# Fitting a minibinder to a Parabacteroides CRISPR-associated protein

A lysine near the end of a helix is the landmark of this site on a CRISPR-associated protein from Parabacteroides. It has a hydrocarbon stem and a positive tip, and it sits beside a hydrophobic patch bordered by an acidic loop.

The target sequence: MFINLSNHPSTNWSEKQLADARQYGDIVEYPFPDIPATEGEGYVASLSMEYAHEIIERYDPSEDVVHIMGEMCFSFALVRLLRKSGFVCVASTSERIVKEDRPGHKEVFFNFIRFRQYGFL

The starting design, an 86-residue helical minibinder: MSEEFLRALAELERHAEKARRAVERKRREVEGDPEKAEKVEKAARFFRVVDAVKRAALADPDDEAIALMRIVVRRLKRIRRELRRL

Backbone model:
Amino acid sequence: MFINLSNHPSTNWSEKQLADARQYGDIVEYPFPDIPATEGEGYVASLSMEYAHEIIERYDPSEDVVHIMGEMCFSFALVRLLRKSGFVCVASTSERIVKEDRPGHKEVFFNFIRFRQYGFL
Amino acid sequence: MSEEFLRALAELERHAEKARRAVERKRREVEGDPEKAEKVEKAARFFRVVDAVKRAALADPDDEAIALMRIVVRRLKRIRRELRRL
Repeated sequence: MFINLSNHPSTNWSEKQLADARQYGDIVEYPFPDIPATEGEGYVASLSMEYAHEIIERYDPSEDVVHIMGEMCFSFALVRLLRKSGFVCVASTSERIVKEDRPGHKEVFFNFIRFRQYGFL
Repeated sequence: MSEEFLRALAELERHAEKARRAVERKRREVEGDPEKAEKVEKAARFFRVVDAVKRAALADPDDEAIALMRIVVRRLKRIRRELRRL
């Protein structure tokens, strides 16, 4: 399985992103938690441990890949725990494209490029 | 290494040994039943997690390692219960 632990549901992904993800396995939505700006290190540590526990219970590191994109401190903690448990973790890369369709009017697009593995080794 | 770490490691090793024995016994029991044999082999793949967590814990014996080993112990206990039902 390809576990989408991000703020970007796969229903909004391009055909390329969907195709690339499906090379890893069937896409499963796993909503990224809210990390309030007012919370400290204890909150992040506790929540990342809770998420690691659930993923270890439900999935297999030999078959399943975890896509993690969101708040940086939680993401780092969770990636560290999951990689210590044998999981491959990836992030999405994209290019920012700015198009000016009228003078003074700009549209910003993000174009998916690839998945990139966390903590190569 | 803290005394808490050593206790958590001992618990991990104890439950991993019990689960390995349960898998070995169940493999013989379900020989010739492909559906049940697949479930037993799926359970056995979890020892990859056990080995990874144990190796990481020995490299860095901290509070994260203790917590992670306790998570793995809970899963090992669940695996043994599931195998008994099989």

The binder faces the target with its second and third helices and the loop between them. All structures and outcomes here come from computation, and none from experiment. Each step makes one or more substitutions in the binder and compares the variant with the running best, initially the starting design.

## The second helix

Step 1. Does Ala56→Trp hurt binding?

Result: Yes, it hurts predicted binding. Ala56, on the binder's second helix, rests against the target's Lys84. With tryptophan there, the binder has no reliably predicted position on the target. The likely reason is that a double ring cannot fit where a methyl group sits. Alanine stays.

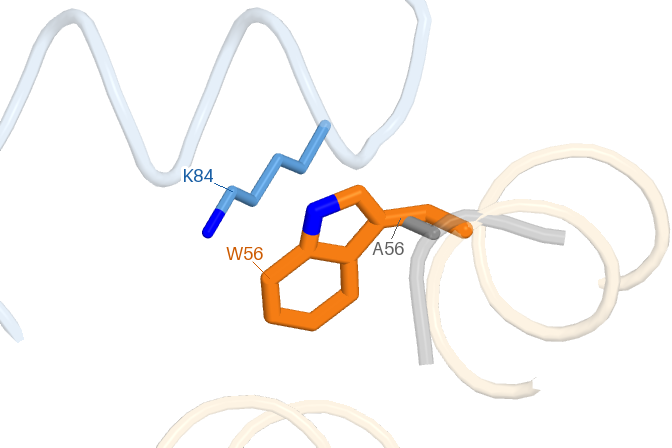
Ala56→Trp beside the target's Lys84, with the old side chain in gray, the new one in orange and the target in blue. Dashes in these pictures mark polar contacts in a single prediction; the text goes by what most predictions agree on, which may be fewer bonds.

Step 2. With Arg45→Met and Arg74→Val, does the binder hold onto the target as well as before?

Result: No, it is predicted to hold on less well, and both are dropped. The binder's Arg45 forms salt bridges with the target's Asp60 and Glu63, while Arg74, on the third helix, only grazes the target's His53 and Glu57. The variant's placement is uncertain. Losing a positive charge beside the acidic loop is a plausible cause, though neither substitution is tested alone.

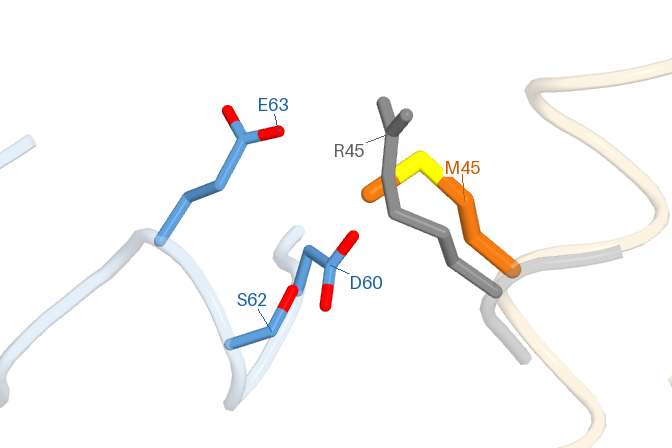
Arg45→Met with the target's Asp60, Ser62 and Glu63.

## The connecting loop and the third helix

Step 3. Where does the pair Asp62→Gln and Glu64→Ala belong: stronger binder, weaker binder or no change?

Result: Weaker binder, by prediction. Asp62 in the binder's loop pairs with the target's Arg80, and Glu64, early in the third helix, pairs with the target's Arg80 and Lys84. With both acids neutralized, no convincing complex emerges. This basic patch seems to need negative partners, and both acids stay.

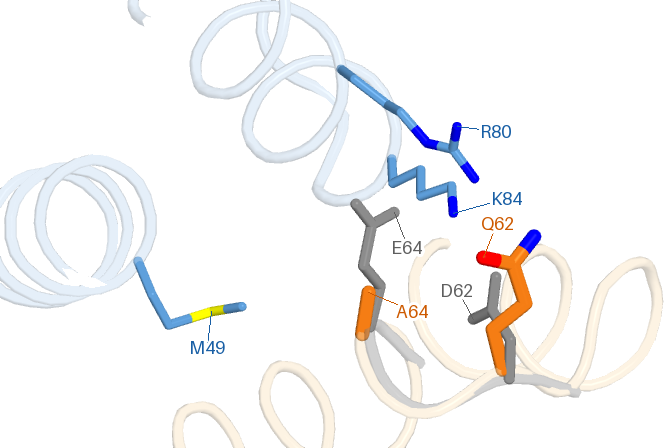
Asp62→Gln and Glu64→Ala, overlaid on the earlier design's pose, with the target's Met49, Arg80 and Lys84.

Step 4. Does the Leu68→Asn variant outperform the running best?

Result: No, it is predicted to underperform. Leu68, on the binder's third helix, lies against the target's Leu81 and Lys84. Asparagine is similar in size but polar, and the variant cannot be placed with confidence. An amide probably pays to shed its water here without finding hydrogen bonds in return. The starting design remains the running best.

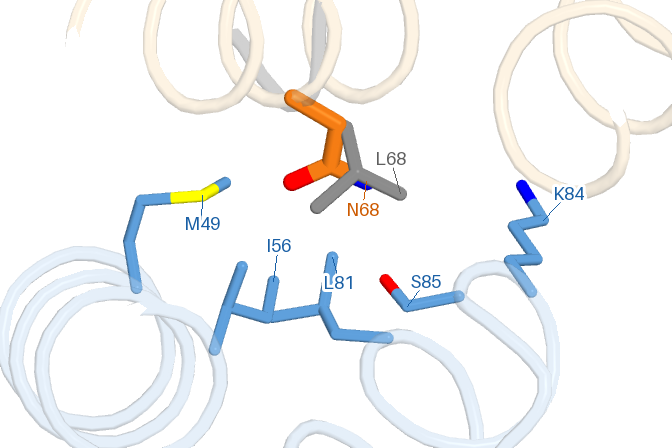
Leu68→Asn, overlaid on the earlier design's pose, among the target's Met49, Ile56, Leu81, Lys84 and Ser85.

Step 5. Does Arg75→Lys hurt binding?

Result: No, it helps predicted binding greatly. Arg75, further along the binder's third helix, leans on the target's Glu57. Lysine keeps that contact and adds a hydrogen bond to the same residue's backbone. Since the charge is unchanged, the gain probably comes from geometry, with the compact amine fitting where arginine's broad tip does not. Lys75 is carried forward.

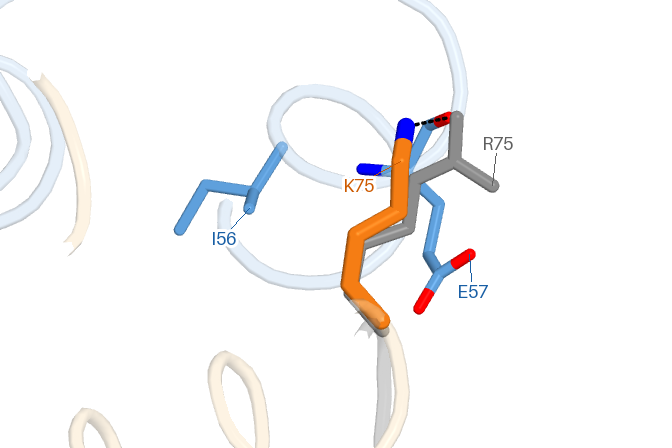
Arg75→Lys with the target's Ile56 and Glu57.

Step 6. With Asp60→Glu and Arg74→Lys, does the binder hold on as well as before?

Result: Yes, and it is predicted to hold on better. In the running best, the binder's loop residue Asp60 only brushes the target's Lys84. Glutamate, one carbon longer, makes salt bridges with the target's Arg80 and Lys84. The binder's Lys74 stays peripheral, just skimming the target's His53. The longer reach of the acid is an appealing explanation, but the gain belongs to the pair, and both are kept.

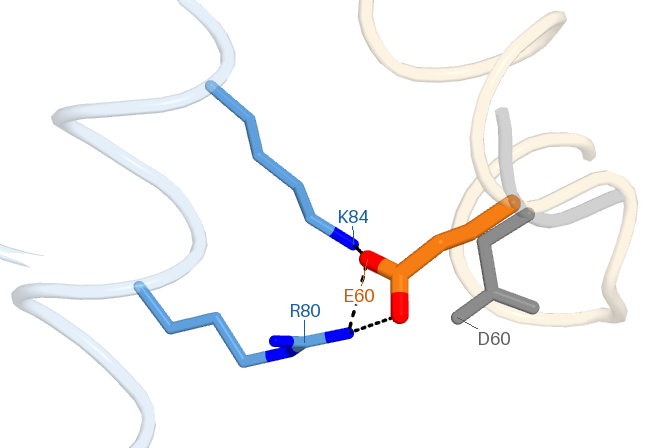
The binder's Asp60→Glu with the target's Arg80 and Lys84.

Step 7. Do Glu60→Ala and Ala67→Met give a stronger binder, a weaker binder or no change?

Result: A far weaker binder is predicted, so neither is kept. Alanine cannot make Glu60's salt bridges to the target's Arg80 and Lys84. Methionine adds bulk on the third helix, where Ala67 already meets the target's Met49. The variant has no dependable bound arrangement, and lost charge, crowding or both could be responsible.

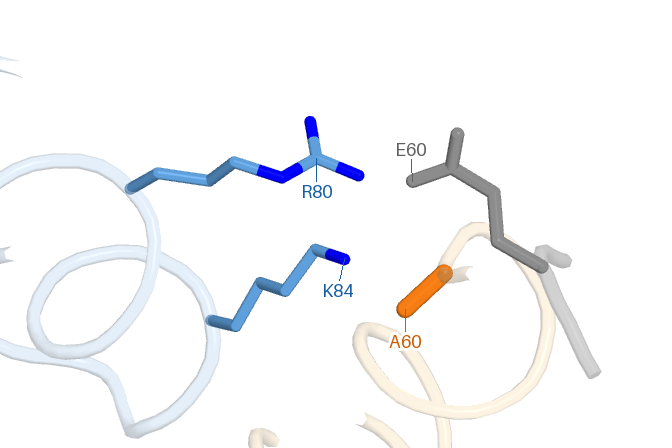
Glu60→Ala, overlaid on the earlier design's pose, with the target's Arg80 and Lys84.

Step 8. Is it fair to say that the variant with Glu60→Asp and Ala67→Ile outperforms the running best?

Result: No, it underperforms in the prediction and is set aside. The shorter acid gives up the salt bridges and hardly reaches the target's Lys84. The binder's Ile67 still touches the target's Met49, but its neighbor Ile71 no longer does. This fits the idea that length matters at position 60, although disturbed packing may contribute too.

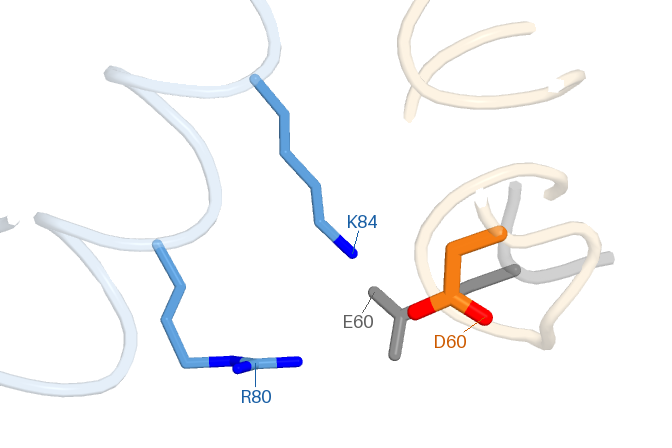
The binder's Glu60→Asp with the target's Arg80 and Lys84.

## The first and second helices

Step 9. Do Val23→Ile and Ala57→Gly hurt binding?

Result: No, together they help predicted binding, and both join the running best. Position 23 is on the binder's first helix and position 57 on its second. Neither has a lasting contact with the target before or after, so the contacts do not explain the gain.

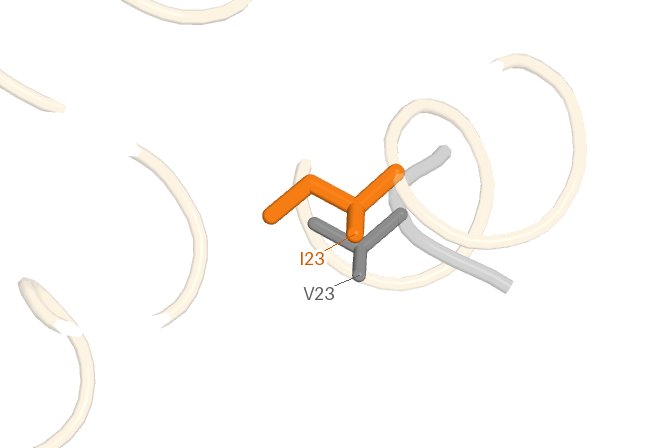
Val23→Ile, with no target residue near enough to be drawn.

Step 10. With His15→Asn and Phe46→Asn, does the binder keep as good a hold on the target?

Result: No, its predicted hold is much weaker, and both are dropped. Position 15, on the first helix, makes no steady target contact either way. Phe46, on the second, presses against the target's Ile56, whereas asparagine merely skims the target's Tyr59 and Asp60.

Other contacts shift as well. The binder's Val49 picks up the target's Ser85, and its Lys75 gains hydrogen bonds to the target backbone at Ile56 and Tyr59. However, the binder's Arg45, Glu60 and Ile71 lose their respective links to the target's Asp60, Arg80 and Met49. The aromatic ring may help seat the whole interface, though its role is not isolated.

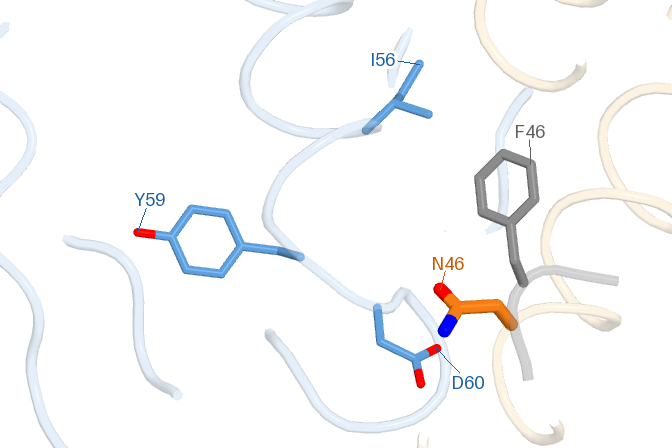
Phe46→Asn with the target's Ile56, Tyr59 and Asp60.

Step 11. Which bin fits Ala52→Gly: stronger binder, weaker binder or no change?

Result: Weaker binder, by a large predicted margin. Ala52, on the binder's second helix, sits against the target's Ser85, while glycine makes only glancing contact with the target's Lys84. The binder's Arg48 gains a hydrogen bond to the target's Ser62, but its Glu60 loses the salt bridge to the target's Arg80. Removing the methyl group probably costs both packing and helix stability. Alanine stays.

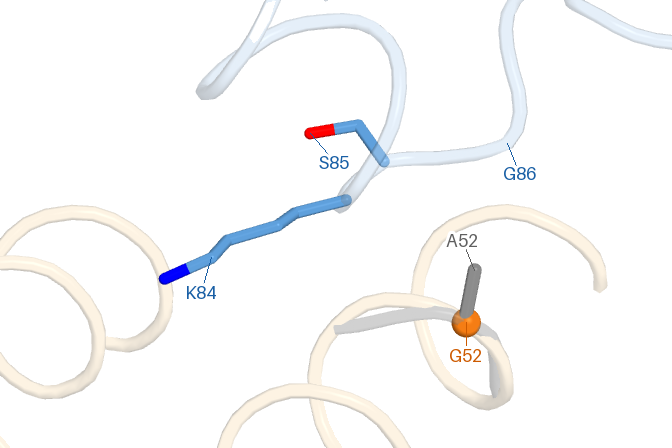
The binder's Ala52→Gly with the target's Lys84, Ser85 and Gly86.

## The hydrophobic patch and its rim

Step 12. Does the variant with Arg45→His and Leu68→Asn outperform the running best?

Result: No, it is predicted to fall far short and is discarded. Histidine is shorter than arginine and mostly neutral, a poor stand-in for salt bridges to the target's Asp60 and Glu63. Asparagine again replaces the leucine lying on the target's Leu81 and Lys84. No trustworthy complex is modelled. Leu68→Asn is unfavorable alone in step 4, but histidine's share is unknown.

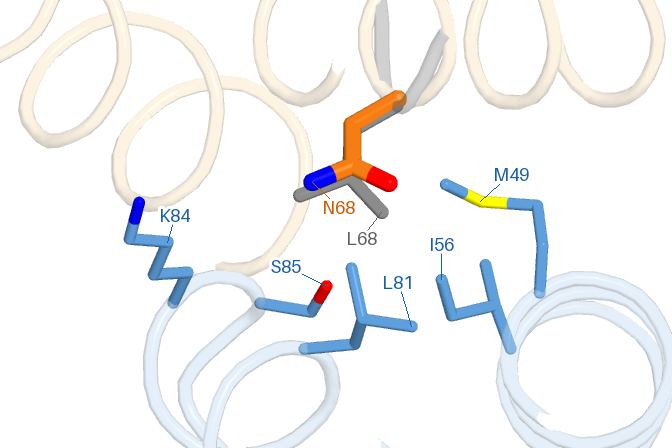
Leu68→Asn, overlaid on the earlier design's pose, near the target's Met49, Ile56, Leu81, Lys84 and Ser85.

Step 13. Do Ala56→Leu and Leu68→Phe hurt binding?

Result: Yes, they hurt predicted binding badly, and neither is kept. The binder's Ala56 and Leu68 both touch the target's Lys84, and the leucine also meets the target's Leu81. The replacements are still hydrophobic but larger, and the binder's position becomes uncertain. Crowding is a reasonable inference, in line with the tryptophan in step 1.

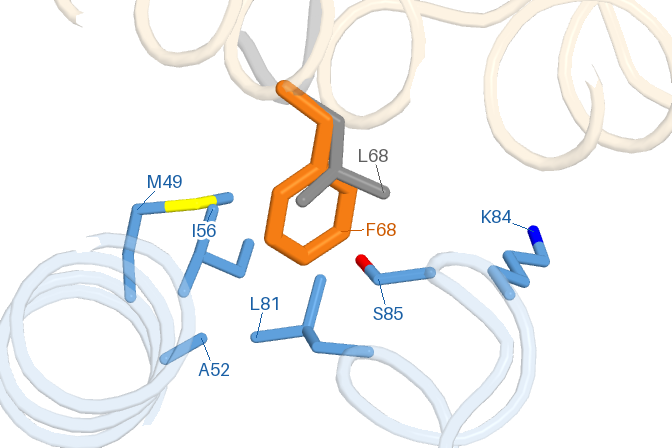
Leu68→Phe, overlaid on the earlier design's pose, with target residues including Met49, Ile56, Leu81 and Lys84.

Step 14. With Arg48→Trp and Val49→Tyr, does the binder still hold on as well?

Result: No, it is expected to hold on far less well. From the binder's second helix, Arg48 and Val49 rest on the target's loop at Ser62 and Pro61, respectively. With aromatic rings at both positions, the prediction settles on no clear binding mode, perhaps because the loop leaves too little room. The running best is unchanged.

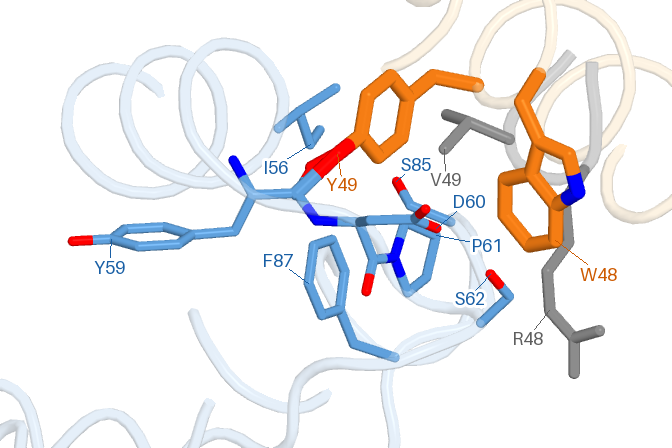
Arg48→Trp and Val49→Tyr with target residues including Asp60, Pro61, Ser62 and Ser85.

Step 15. Does Ala56→Asp make a stronger binder, a weaker binder or no change?

Result: A much weaker binder, as computed. Like alanine, the aspartate lies against the target's Lys84, and it even adds a salt bridge to it, so the contacts alone do not explain the loss. Partly burying a charge may cost more than the pairing returns, and aspartate is also a poorer helix former. Alanine stays, smaller than every replacement tried here.

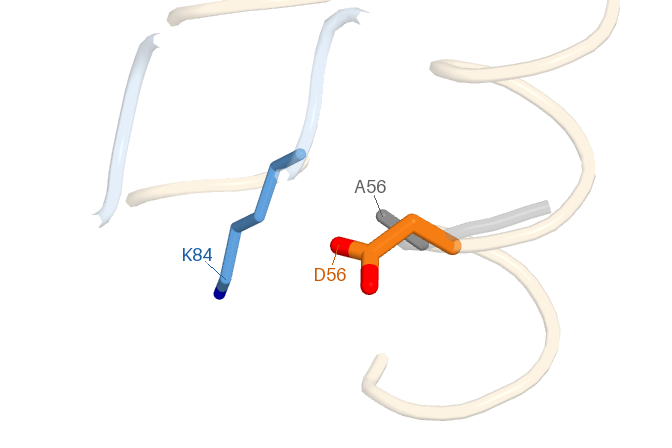
Ala56→Asp beside the target's Lys84.

Step 16. Is it fair to say that the variant with Glu64→Lys and Ala67→Ile outperforms the running best?

Result: No, its predicted performance is far poorer, and both are dropped. The binder's Glu64 forms salt bridges with the target's Arg80 and Lys84 and touches its Leu81, while the binder's Ala67 meets the target's Met49. The variant cannot be positioned reliably. Lysine would face like charges, making repulsion a likely factor, though the bulkier isoleucine may also count.

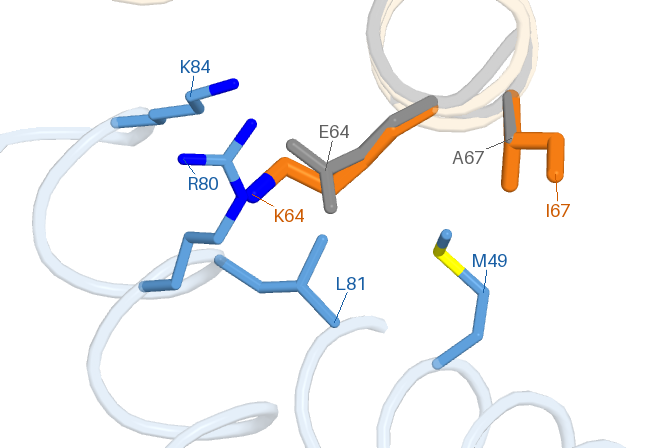
Glu64→Lys and Ala67→Ile, overlaid on the earlier design's pose, with the target's Met49, Arg80, Leu81 and Lys84.

Step 17. Do Ala52→Glu and Val53→Tyr hurt binding?

Result: Yes, predicted binding suffers greatly, and neither is kept. The binder's Ala52 and Val53 both nestle against the target's Ser85, and their replacements leave the bound structure in doubt. The second helix probably passes too close to accept a long acid and a large ring together.

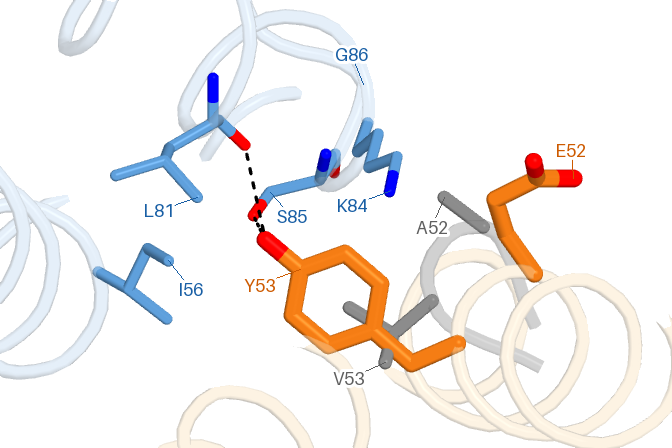
Ala52→Glu and Val53→Tyr with the target's Ile56, Leu81, Lys84, Ser85 and Gly86.

## The whole interface

The best design overall is the one from step 9. It carries Val23→Ile, Ala57→Gly, Asp60→Glu, Arg74→Lys and Arg75→Lys. It is predicted to bind far better than the start, with a confidently modelled interface.

Its sequence: MSEEFLRALAELERHAEKARRAIERKRREVEGDPEKAEKVEKAARFFRVVDAVKRAGLAEPDDEAIALMRIVVKKLKRIRRELRRL

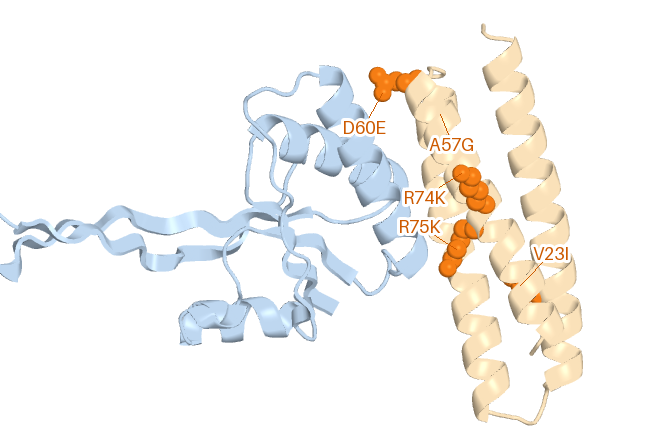
The final complex, with the target in pale blue, the binder in pale orange and the side chains that differ from the start as orange spheres.

The predictions favor a snug hydrophobic center. The binder's Phe46, Ala67, Leu68 and Ile71 cover the target's Met49, Ile56 and Leu81. Beside them, the binder's compact Val49, Ala52, Val53 and Ala56 fit against the target's Pro61, Ser85 and Lys84. Single substitutions give the clearest support for leucine at 68 and alanine at 52 and 56.

Around that center, they favor complementary charges with suitable reach. Glutamates at binder positions 60 and 64 face the target's Arg80 and Lys84, and arginine at 45 faces the target's Asp60 and Glu63. The binder's Lys75 and Arg78 form salt bridges with the target's Glu57, and the lysine also bonds to its backbone.

On these predictions, a design should avoid extra bulk where the helices approach closely, polar groups in the hydrophobic center, glycine at binder position 52, and neutralized or reversed charges along the rim.